User: What surface does this nanobody cover on its target, the copper chaperone CopZ from Prosthecobacter?

Target: MKYLLLSTLWLAGPCLAAEPSFVYQGEVAGLFCSACSAHVKSSLMTIKGVKEVKIKMAPEGQLPKLTLIATTDQLTREDAVRALGDKAKSFDVRTLNLVSPTKMPPVRP

Starting nanobody: QVQLQESGGGLVQAGGSLRLSCAASGSSISNYTMDWDRQAPGKQRELVATIFSVGVTIYADSVKGRFTISRDNAKNTVYLQMNSLKPEDTAVYYCNASRRRGYPDPGEYWGQGTQVTVSS

Folding the sequences together gives this model.
């Protein structure tokens, strides 16, 4: 018969139009080892819209740097604190600011 | 499990350029955040550049404008183009891969390093 469904609906292949990526940077106090940073990274990954988290230990005299890539420009430091839950007693997200990625070099094909 | 092999280091005069490569095997790097770190004698290892799986890049202030990190997922390789080299860039350069998620695997993999020496 006749129900060709159609499906046509989406000729899309993988419909993976790139979602916007928003970059946040901040500082985290209380981190003294890489295993600790994995716990913080895992907790922050539970925030809705967060795609990637990187924590890098900083040179002497500076706080470790947090970089967070998300699908929303609405994240706040308080969202990070809530995601940490009880870990916020030990690992303090001191700042979390939206950053424009204007200095990135163009990706060469 | 990912294995990383750096290449492209060597001796170069100040003002010169080098391009480092980090070839990965064992798994695709498309889901990994990739770093270049360096360690000079007597100093702590420091981050030089990061490229995220989504293509966002971040650089240490000391190399901004001179170094460029890039990735070619089809070749499973990450590059560091280093221009306008200075003697203080002398270090062993390490490639690092980490999963974009933190669990279940802490998932940091390191290469053995490649020496870069910049003479005046």
């Amino acid at each position: 018969m006749k129900y060709l469904l159609l499906s046509t609906l989406w000729l899309a292949g993988p419909c993976l139009a790139a979602e916007p990526s928003f970059v946040y940077q901040g500082e985290v106090a209380g981190l003294f080892c890489s295993a600790c940073s994995a716990h913080v990274k895992s907790s922050l990954m539970t925030i809705k819209g967060v795609k990637e988290v990187k924590i890098k230990m900083a040179p002497e005299g500076q706080l470790p740097k947090l970089t967070l890539i998300a699908t929303t420009d609405q994240l706040t430091r308080e969202d990070a604190v809530r995601a940490l839950g009880d870990k916020a007693k030990s690992f303090d997200v001191r700042t979390l600011n939206l950053v424009s990625p204007t200095k990135m070099p163009p990706v060469r094909p | 499990q990912v294995q990383l092999q750096e290449s492209g280091g060597g001796l170069v005069q100040a003002g010169g350029s080098l391009r480092l490569s980090c070839a990965a095997s064992g798994s695709s790097i498309s889901n990994y955040t990739m770093d270049w770190d360096r360690q000079a004698p007597g100093k702590q290892r420091e981050l030089v550049a990061t490229i995220f799986s989504v293509g966002v890049t971040i650089y240490a202030d000391s190399v901004k404008g001179r170094f460029t990190i890039s990735r070619d997922n089809a070749k499973n390789t990450v590059y560091l183009q280093m221009n306008s080299l200075k003697p203080e860039d002398t270090a062993v350069y390490y490639c690092n891969a980490s999963r974009r998620r933190g669990y279940p695997d802490p998932g940091e993999y390191w290469g053995q390093g490649t020496q870069v020496t910049v003479s005046s």

Reply: It covers a strand face and the edge of a neighbouring helix. The target's Glu52, Lys54 and Lys56 form a charged row, with Thr67 and Ile69 alongside and Lys41 on the helix. Numbering is sequential along each chain, with no antibody scheme. All structures and binding outcomes here are computed from modelled interfaces, not measured.

User: Would Asp35→Ile, Thr57→Tyr, Arg99→Asn and Arg100→Thr together be expected to raise or lower binding?

Reply: Lower it, most likely, so the starting design remains the running best. The variant has no reliable pose. Originally, Asp35 in CDR1 forms salt bridges with the target's Lys54 and Lys56, which isoleucine cannot do. In CDR3, Arg99's backbone bonds to target Lys41 and Arg100 rests against target Glu52, while Thr57 has no steady partner. Losing the charge pairing is a plausible cause, but it isn't isolated.

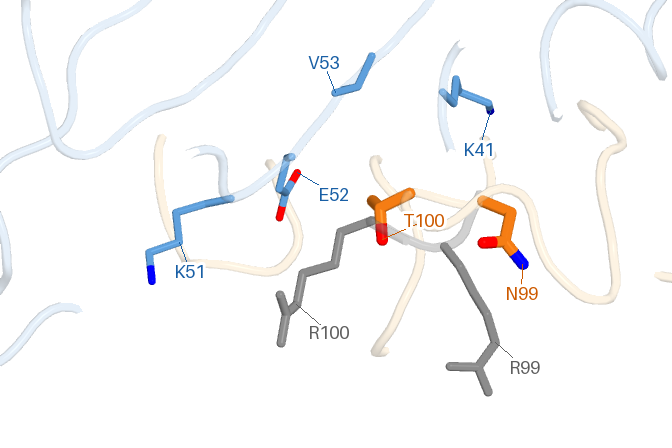
Arg100→Thr and Arg99→Asn near target Lys41, Lys51, Glu52 and Val53, with old side chains gray, new ones orange and target residues blue. Throughout, dashed lines are the polar contacts of just the one model drawn; some don't hold up in repeat predictions, and the text doesn't count them.

User: Explain briefly how Thr33→Val with Glu108→Asp changes binding.

Reply: It is predicted to leave binding about as is, and neither edit is kept. Position 33 in CDR1 trades a hydrogen bond to target Glu52 for packing against target Lys54, perhaps an even exchange. Either acid at CDR3 position 108 only grazes that lysine.

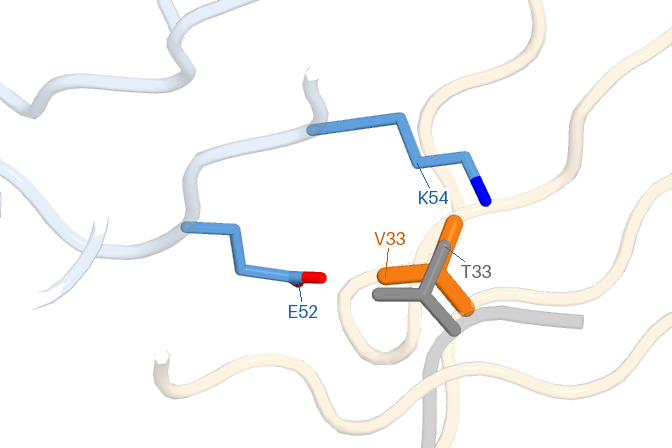
Thr33→Val beside target Glu52 and Lys54.

User: Does a variant with Ser53→Ala, Thr57→Tyr, Ile58→Arg and Ser98→Phe bind more tightly than the running best?

Reply: No, predicted binding is far weaker. Alanine removes the Ser53 hydroxyl that bonds to target Glu52, arginine puts a charge where Ile58 lies against target Thr67, and phenylalanine adds bulk where Ser98 bonds to target Lys54. Any of these could matter, and the new pose is too uncertain to tell.

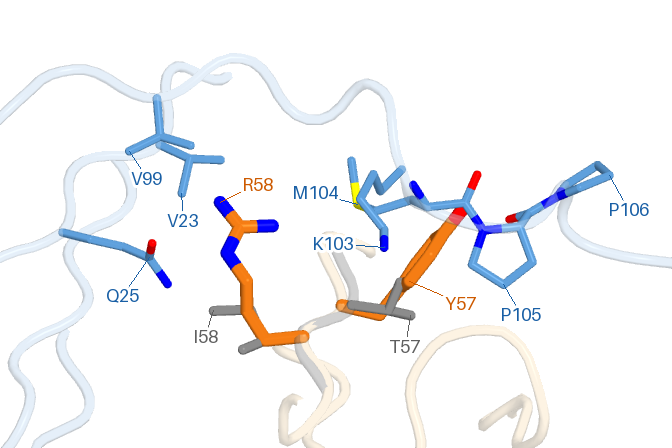
Ile58→Arg and Thr57→Tyr laid onto the earlier pose, near target Val23, Gln25 and Met104.

User: Should Val54→Thr alone raise or lower binding?

Reply: Lower it, according to the prediction. The binder's Val54, in CDR2, bonds to target Glu52 through its backbone. Threonine has a similar shape and could keep that bond, yet the variant finds no dependable pose. The site may prefer a nonpolar side chain, though the contacts don't show why.

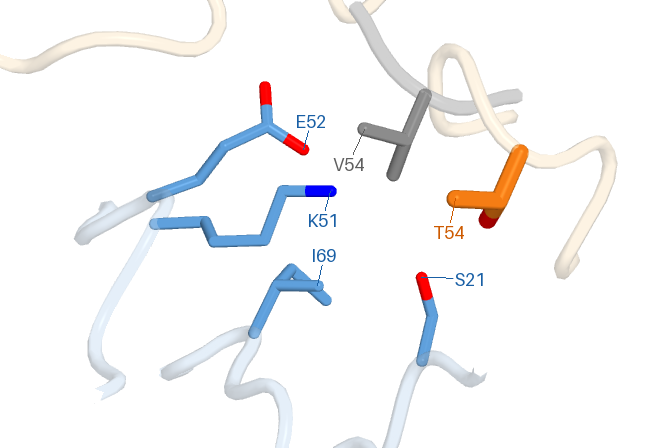
Val54→Thr among target Ser21, Lys51, Glu52 and Ile69.

User: What do Val54→His and Ile58→Leu do?

Reply: They erode predicted binding, and the placement becomes uncertain. Histidine brings a larger, polar ring to the residue whose backbone holds target Glu52, while leucine shifts the branching of the side chain against target Thr67. Either could spoil the fit of CDR2.

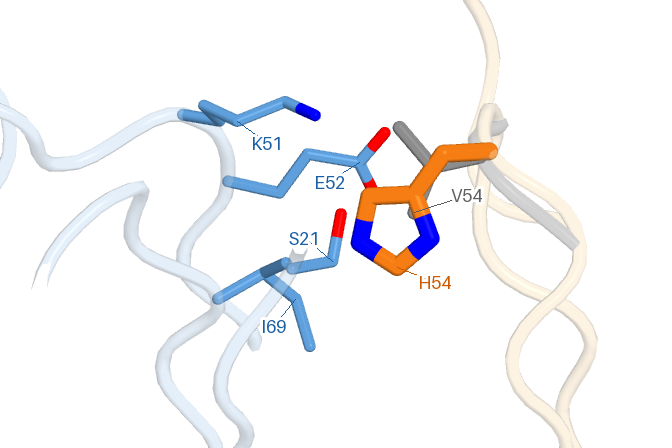
Val54→His laid onto the earlier pose, with target Ser21, Lys51, Glu52 and Ile69.

User: Does the Ser98→Ala variant bind more tightly?

Reply: No, predicted binding is essentially unchanged, so the running best stands. This CDR3 position loses its hydrogen bond to target Lys54, while the binder's Thr50 comes to rest against that lysine. The hydroxyl seems dispensable, perhaps because Asp35 already supplies a charged partner.

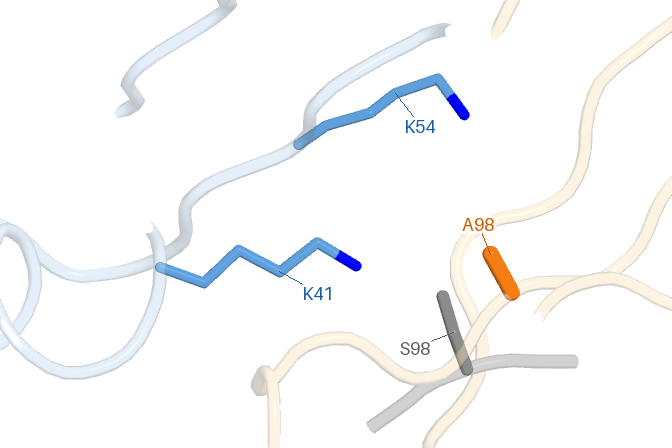
Ser98→Ala near target Lys41 and Lys54.

User: Would Phe52→Asp with Arg100→Trp be expected to raise or lower binding?

Reply: Lower it, most likely. The binder's Phe52, in CDR2, spreads across the target's Glu52, Lys54, Thr67 and Ile69. Aspartate gives up that broad surface and brings a negative charge near the glutamate, which tryptophan at 100 could also crowd. With no trustworthy pose, both remain suspects.

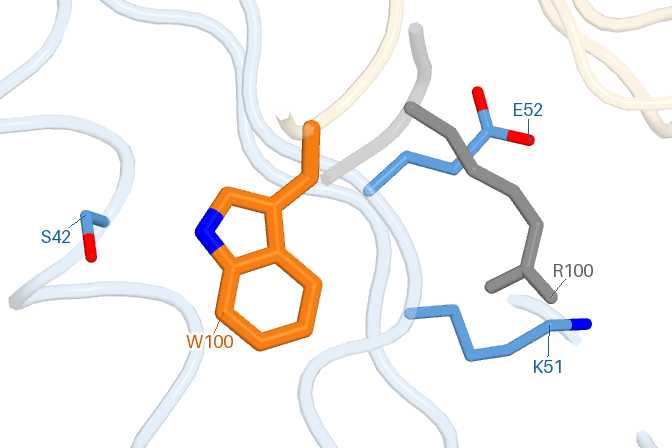
Arg100→Trp laid onto the earlier pose, near target Ser42, Lys51 and Glu52.

User: How does Phe52→Ser by itself change binding?

Reply: It sharply erodes predicted binding, leaving no settled pose. This single edit isolates the ring's importance. Serine is probably too small and polar to cover target Thr67, Ile69 and the hydrocarbon stems of the charged residues beside them.

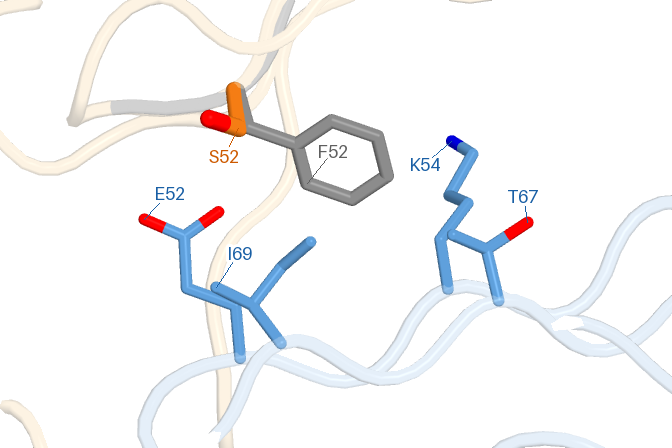
Phe52→Ser laid onto the earlier pose, facing target Glu52, Lys54, Thr67 and Ile69.

User: Does Ser98→Arg give tighter binding than the running best?

Reply: No, it is predicted to be far weaker. A long, positive side chain replaces the small partner of target Lys54, and the model cannot place the complex reliably. Since alanine is tolerated here, crowding or charge repulsion is a likelier cause than the missing hydrogen bond.

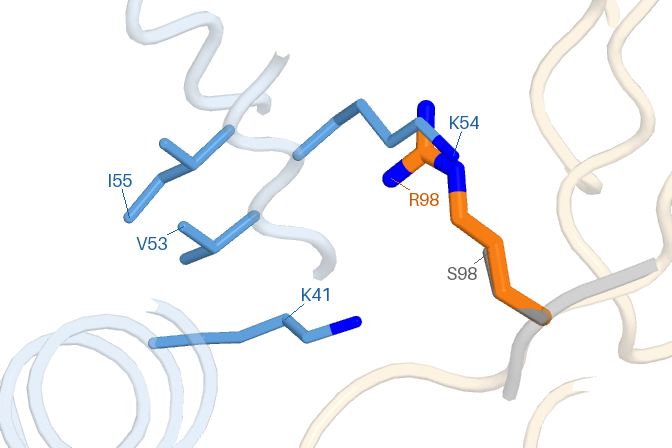
Ser98→Arg laid onto the earlier pose, among target Lys41, Val53, Lys54 and Ile55.

User: Should Asn96→Leu with Tyr103→Trp raise or lower binding?

Reply: Neither; predicted binding stays about level, and the edits are dropped. Both CDR3 positions are marginal in this pose. Asn96 brushes target Lys54, and leucine makes no steady contact. Tyr103 skims the target's Ala38, His39 and Ser42, and tryptophan skims only Ser42. The binder's Ser98 also loses its bond to Lys54, again at little apparent cost.

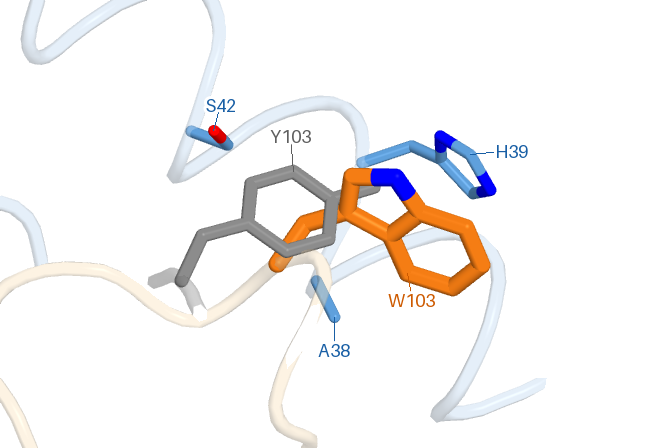
Tyr103→Trp beside target Ala38, His39 and Ser42.

User: What is the effect of Ser53→Asp and Asn96→Lys?

Reply: They strongly erode predicted binding, and no convincing pose emerges. Ser53 holds target Glu52 through both backbone and side chain, so aspartate there would set acid against acid. Lysine at 96 would likewise sit near target Lys54. Repulsion is a reasonable inference at either site.

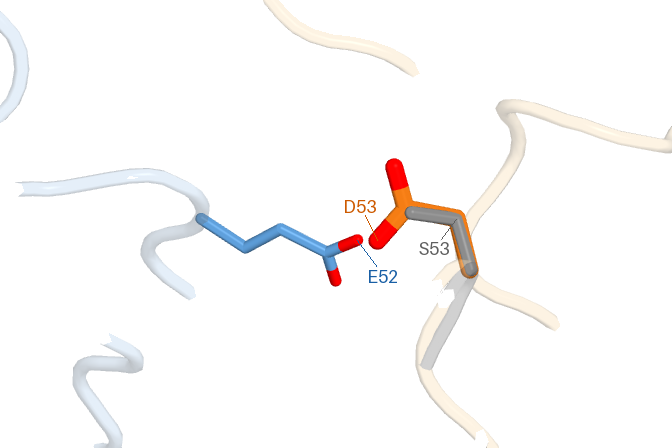
Ser53→Asp laid onto the earlier pose, next to target Glu52.

User: Does the variant with Thr33→Val and Met34→Phe bind more tightly?

Reply: Yes, it is predicted to, and it becomes the running best. Val33 gives up threonine's hydrogen bond but nestles against both Glu52 and Lys54 of the target. Neither residue at binder position 34 makes steady contact. Because Val33 brings no gain when paired with Asp108, Phe34 may help by shaping CDR1 from within, but it is never tried alone.

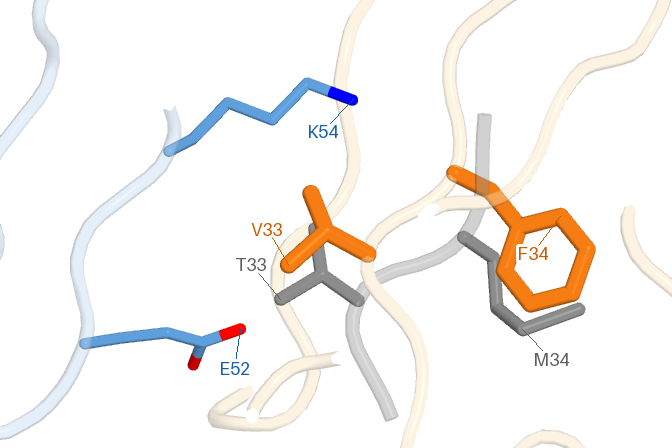
Thr33→Val and Met34→Phe, with target Glu52 and Lys54.

User: From there, would Val33→Tyr, Val54→Gly, Ile58→Thr and Gly107→Thr raise or lower binding?

Reply: Lower it greatly, the prediction says, with the pose left unresolved. Tyrosine may be too large for Val33's place against target Glu52 and Lys54. Glycine loses Val54's contact with target Lys51 and could loosen CDR2. Ile58 only brushes the target's strands here, and Gly107 its Ser34. No single edit can be blamed.

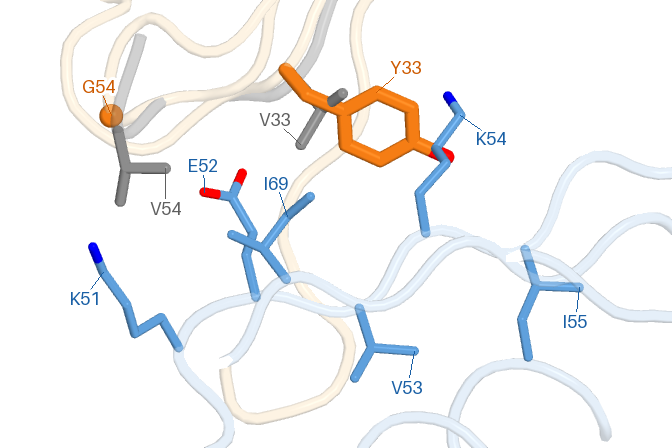
Val33→Tyr and Val54→Gly laid onto the earlier pose, along target Lys51 to Ile55 and Ile69.

User: Explain how Arg100→Val changes binding.

Reply: It boosts predicted binding and joins Val33 and Phe34 in the running best. Both side chains lie against target Glu52, so the contacts don't explain the gain. Arginine has no salt bridge there to lose, and a compact residue may simply settle more easily than a long, flexible one.

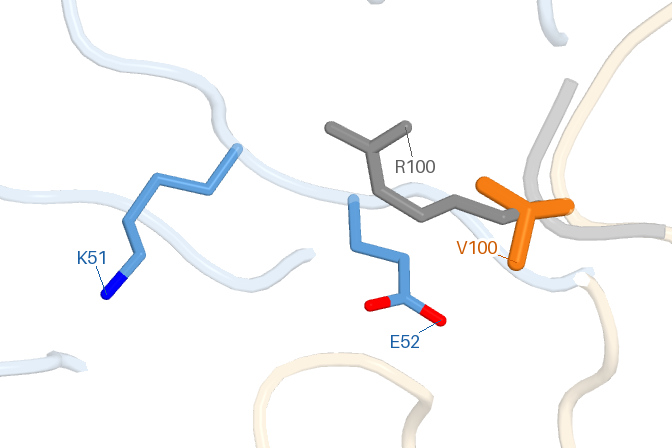
Arg100→Val beside target Lys51 and Glu52.

User: On this background, does Val54→Thr bind more tightly?

Reply: No, predicted binding is far weaker. Threonine keeps the backbone bond to target Glu52 and adds a side-chain bond to it, while the binder's framework Arg45 gains contacts with target Met57 and Pro59. These additions don't account for the loss. Stripping water from the hydroxyl might cost more than its bond repays.

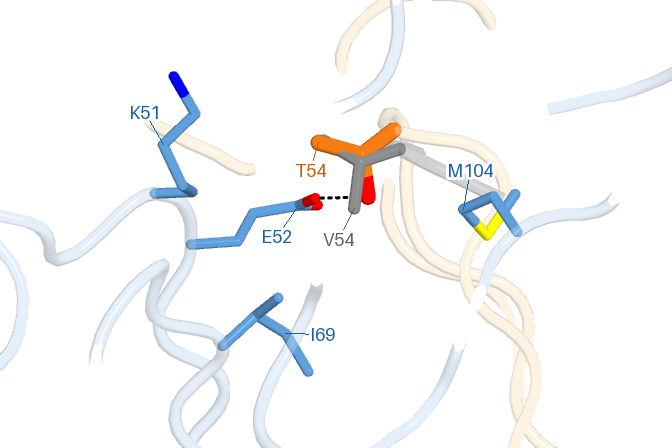
Val54→Thr near target Lys51, Glu52, Ile69 and Met104.

User: Would Val54→Thr together with Glu108→Asp be expected to raise or lower binding?

Reply: Lower it by a wide margin, most likely. Thr54 keeps only the backbone bond to target Glu52, and Asp108 merely skims the target's Ser34 and Ile55 to Met57. The binder's Asp35 and Asn96 gain contacts with target Lys54, and Trp110 with Lys56, but Phe52 leaves Lys54 and Gln44 leaves target Pro59. Threonine alone gives a similar drop, so it is the likely cause.

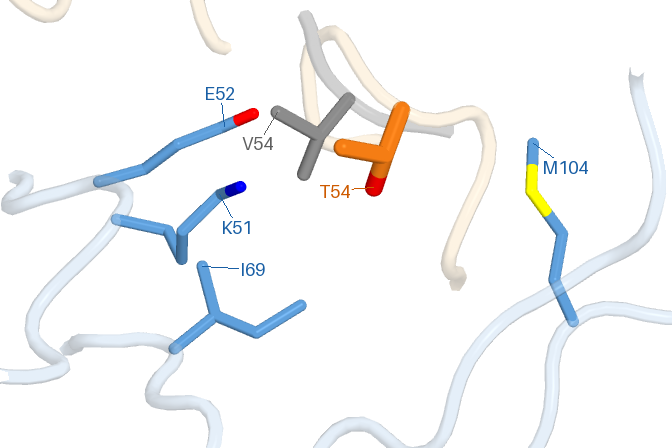
Val54→Thr with target Lys51, Glu52, Ile69 and Met104 around it.

User: How do Val54→Thr and Ser98→Ala change binding?

Reply: They erode predicted binding, though less than threonine alone. Thr54 bonds to target Glu52 through backbone and side chain. Ala98 swaps a hydrogen bond for packing against target Lys54, which the binder's Asp35 also presses on as Phe52 withdraws. Alanine may soften the loss, but the running best keeps Val54 and Ser98.

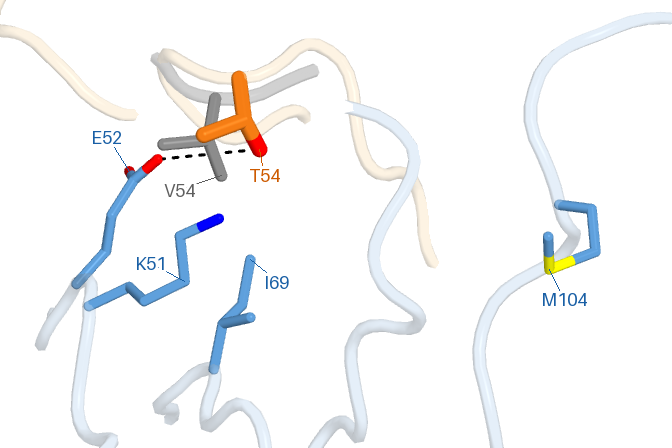
Val54→Thr shown against target Lys51, Glu52, Ile69 and Met104.

User: Does a variant with Val56→Ile, Ser98→Ala, Val100→Ala and Glu108→Asp bind more tightly than the running best?

Reply: Yes, far more tightly in the prediction, and all four edits are kept. In CDR2, position 56 moves from target Ile69 to Met104. Ala98 lies against target Lys54, and Ala100 stays on Glu52 while adding a backbone-to-backbone bond with target Val53. Where Glu108 only grazed the surface, Asp108 bonds to target Ser34 and the backbone of Met57, and rests against Lys56 and Met57. The binder's Asp35 and Asp37 also close in on the lysines, Gln44 shifts from target Pro59 to Gln62, and Phe52 leaves Lys54.

Shorter side chains may let CDR3 sit closer. Still, no edit earns the credit alone, and Ala98 and Asp108 have each appeared in variants with no gain.

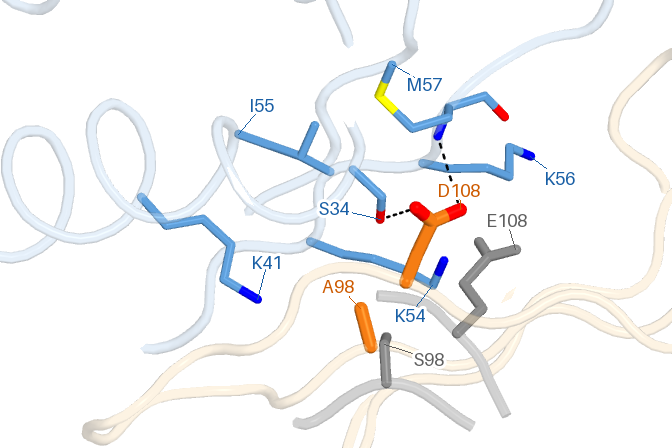
Glu108→Asp and Ser98→Ala with target Ser34, Lys41 and Lys54 to Met57.

User: Which design is best overall?

Reply: That last variant, which has a confidently modelled interface and is predicted to bind far better than the start. It carries Thr33→Val, Met34→Phe, Val56→Ile, Ser98→Ala, Arg100→Ala and Glu108→Asp.

Final nanobody: QVQLQESGGGLVQAGGSLRLSCAASGSSISNYVFDWDRQAPGKQRELVATIFSVGITIYADSVKGRFTISRDNAKNTVYLQMNSLKPEDTAVYYCNAARARGYPDPGDYWGQGTQVTVSS

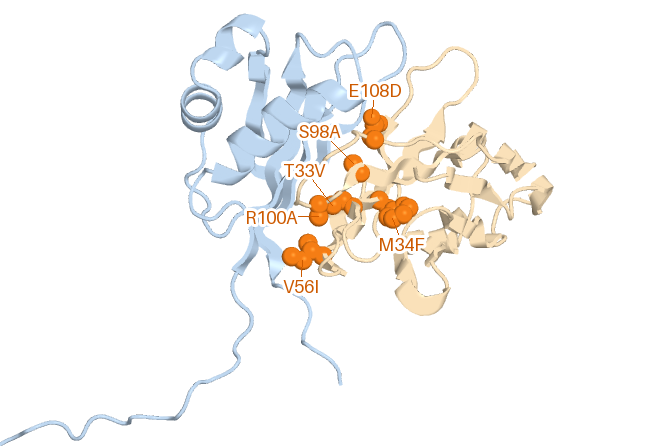
The whole final complex, with the target pale blue, the binder pale orange and side chains that differ from the start as orange spheres.

User: What does this target want from a binder?

Reply: The predictions favor complementary charges and close packing along its strand. In the final model, the binder's Asp35 pairs with target Lys54 and Lys56, Asp37 with Lys56, and Asp105 with Lys41, while Ser53 and Arg101 hold target Glu52. Those roles rest mainly on modelled contacts.

Single edits give firmer support to a large hydrophobic residue, phenylalanine, at binder position 52, nonpolar valine at 54, a small residue at 98 and a compact one at 100. Val33 with Phe34, and Ile56 with Ala98, Ala100 and Asp108, are favored as groups.

Avoid shrinking Phe52 to a polar residue, putting threonine at 54 or arginine at 98, and probably placing like charges beside the target's Glu52 or Lys54. An extra hydrogen bond does not by itself improve predicted binding here.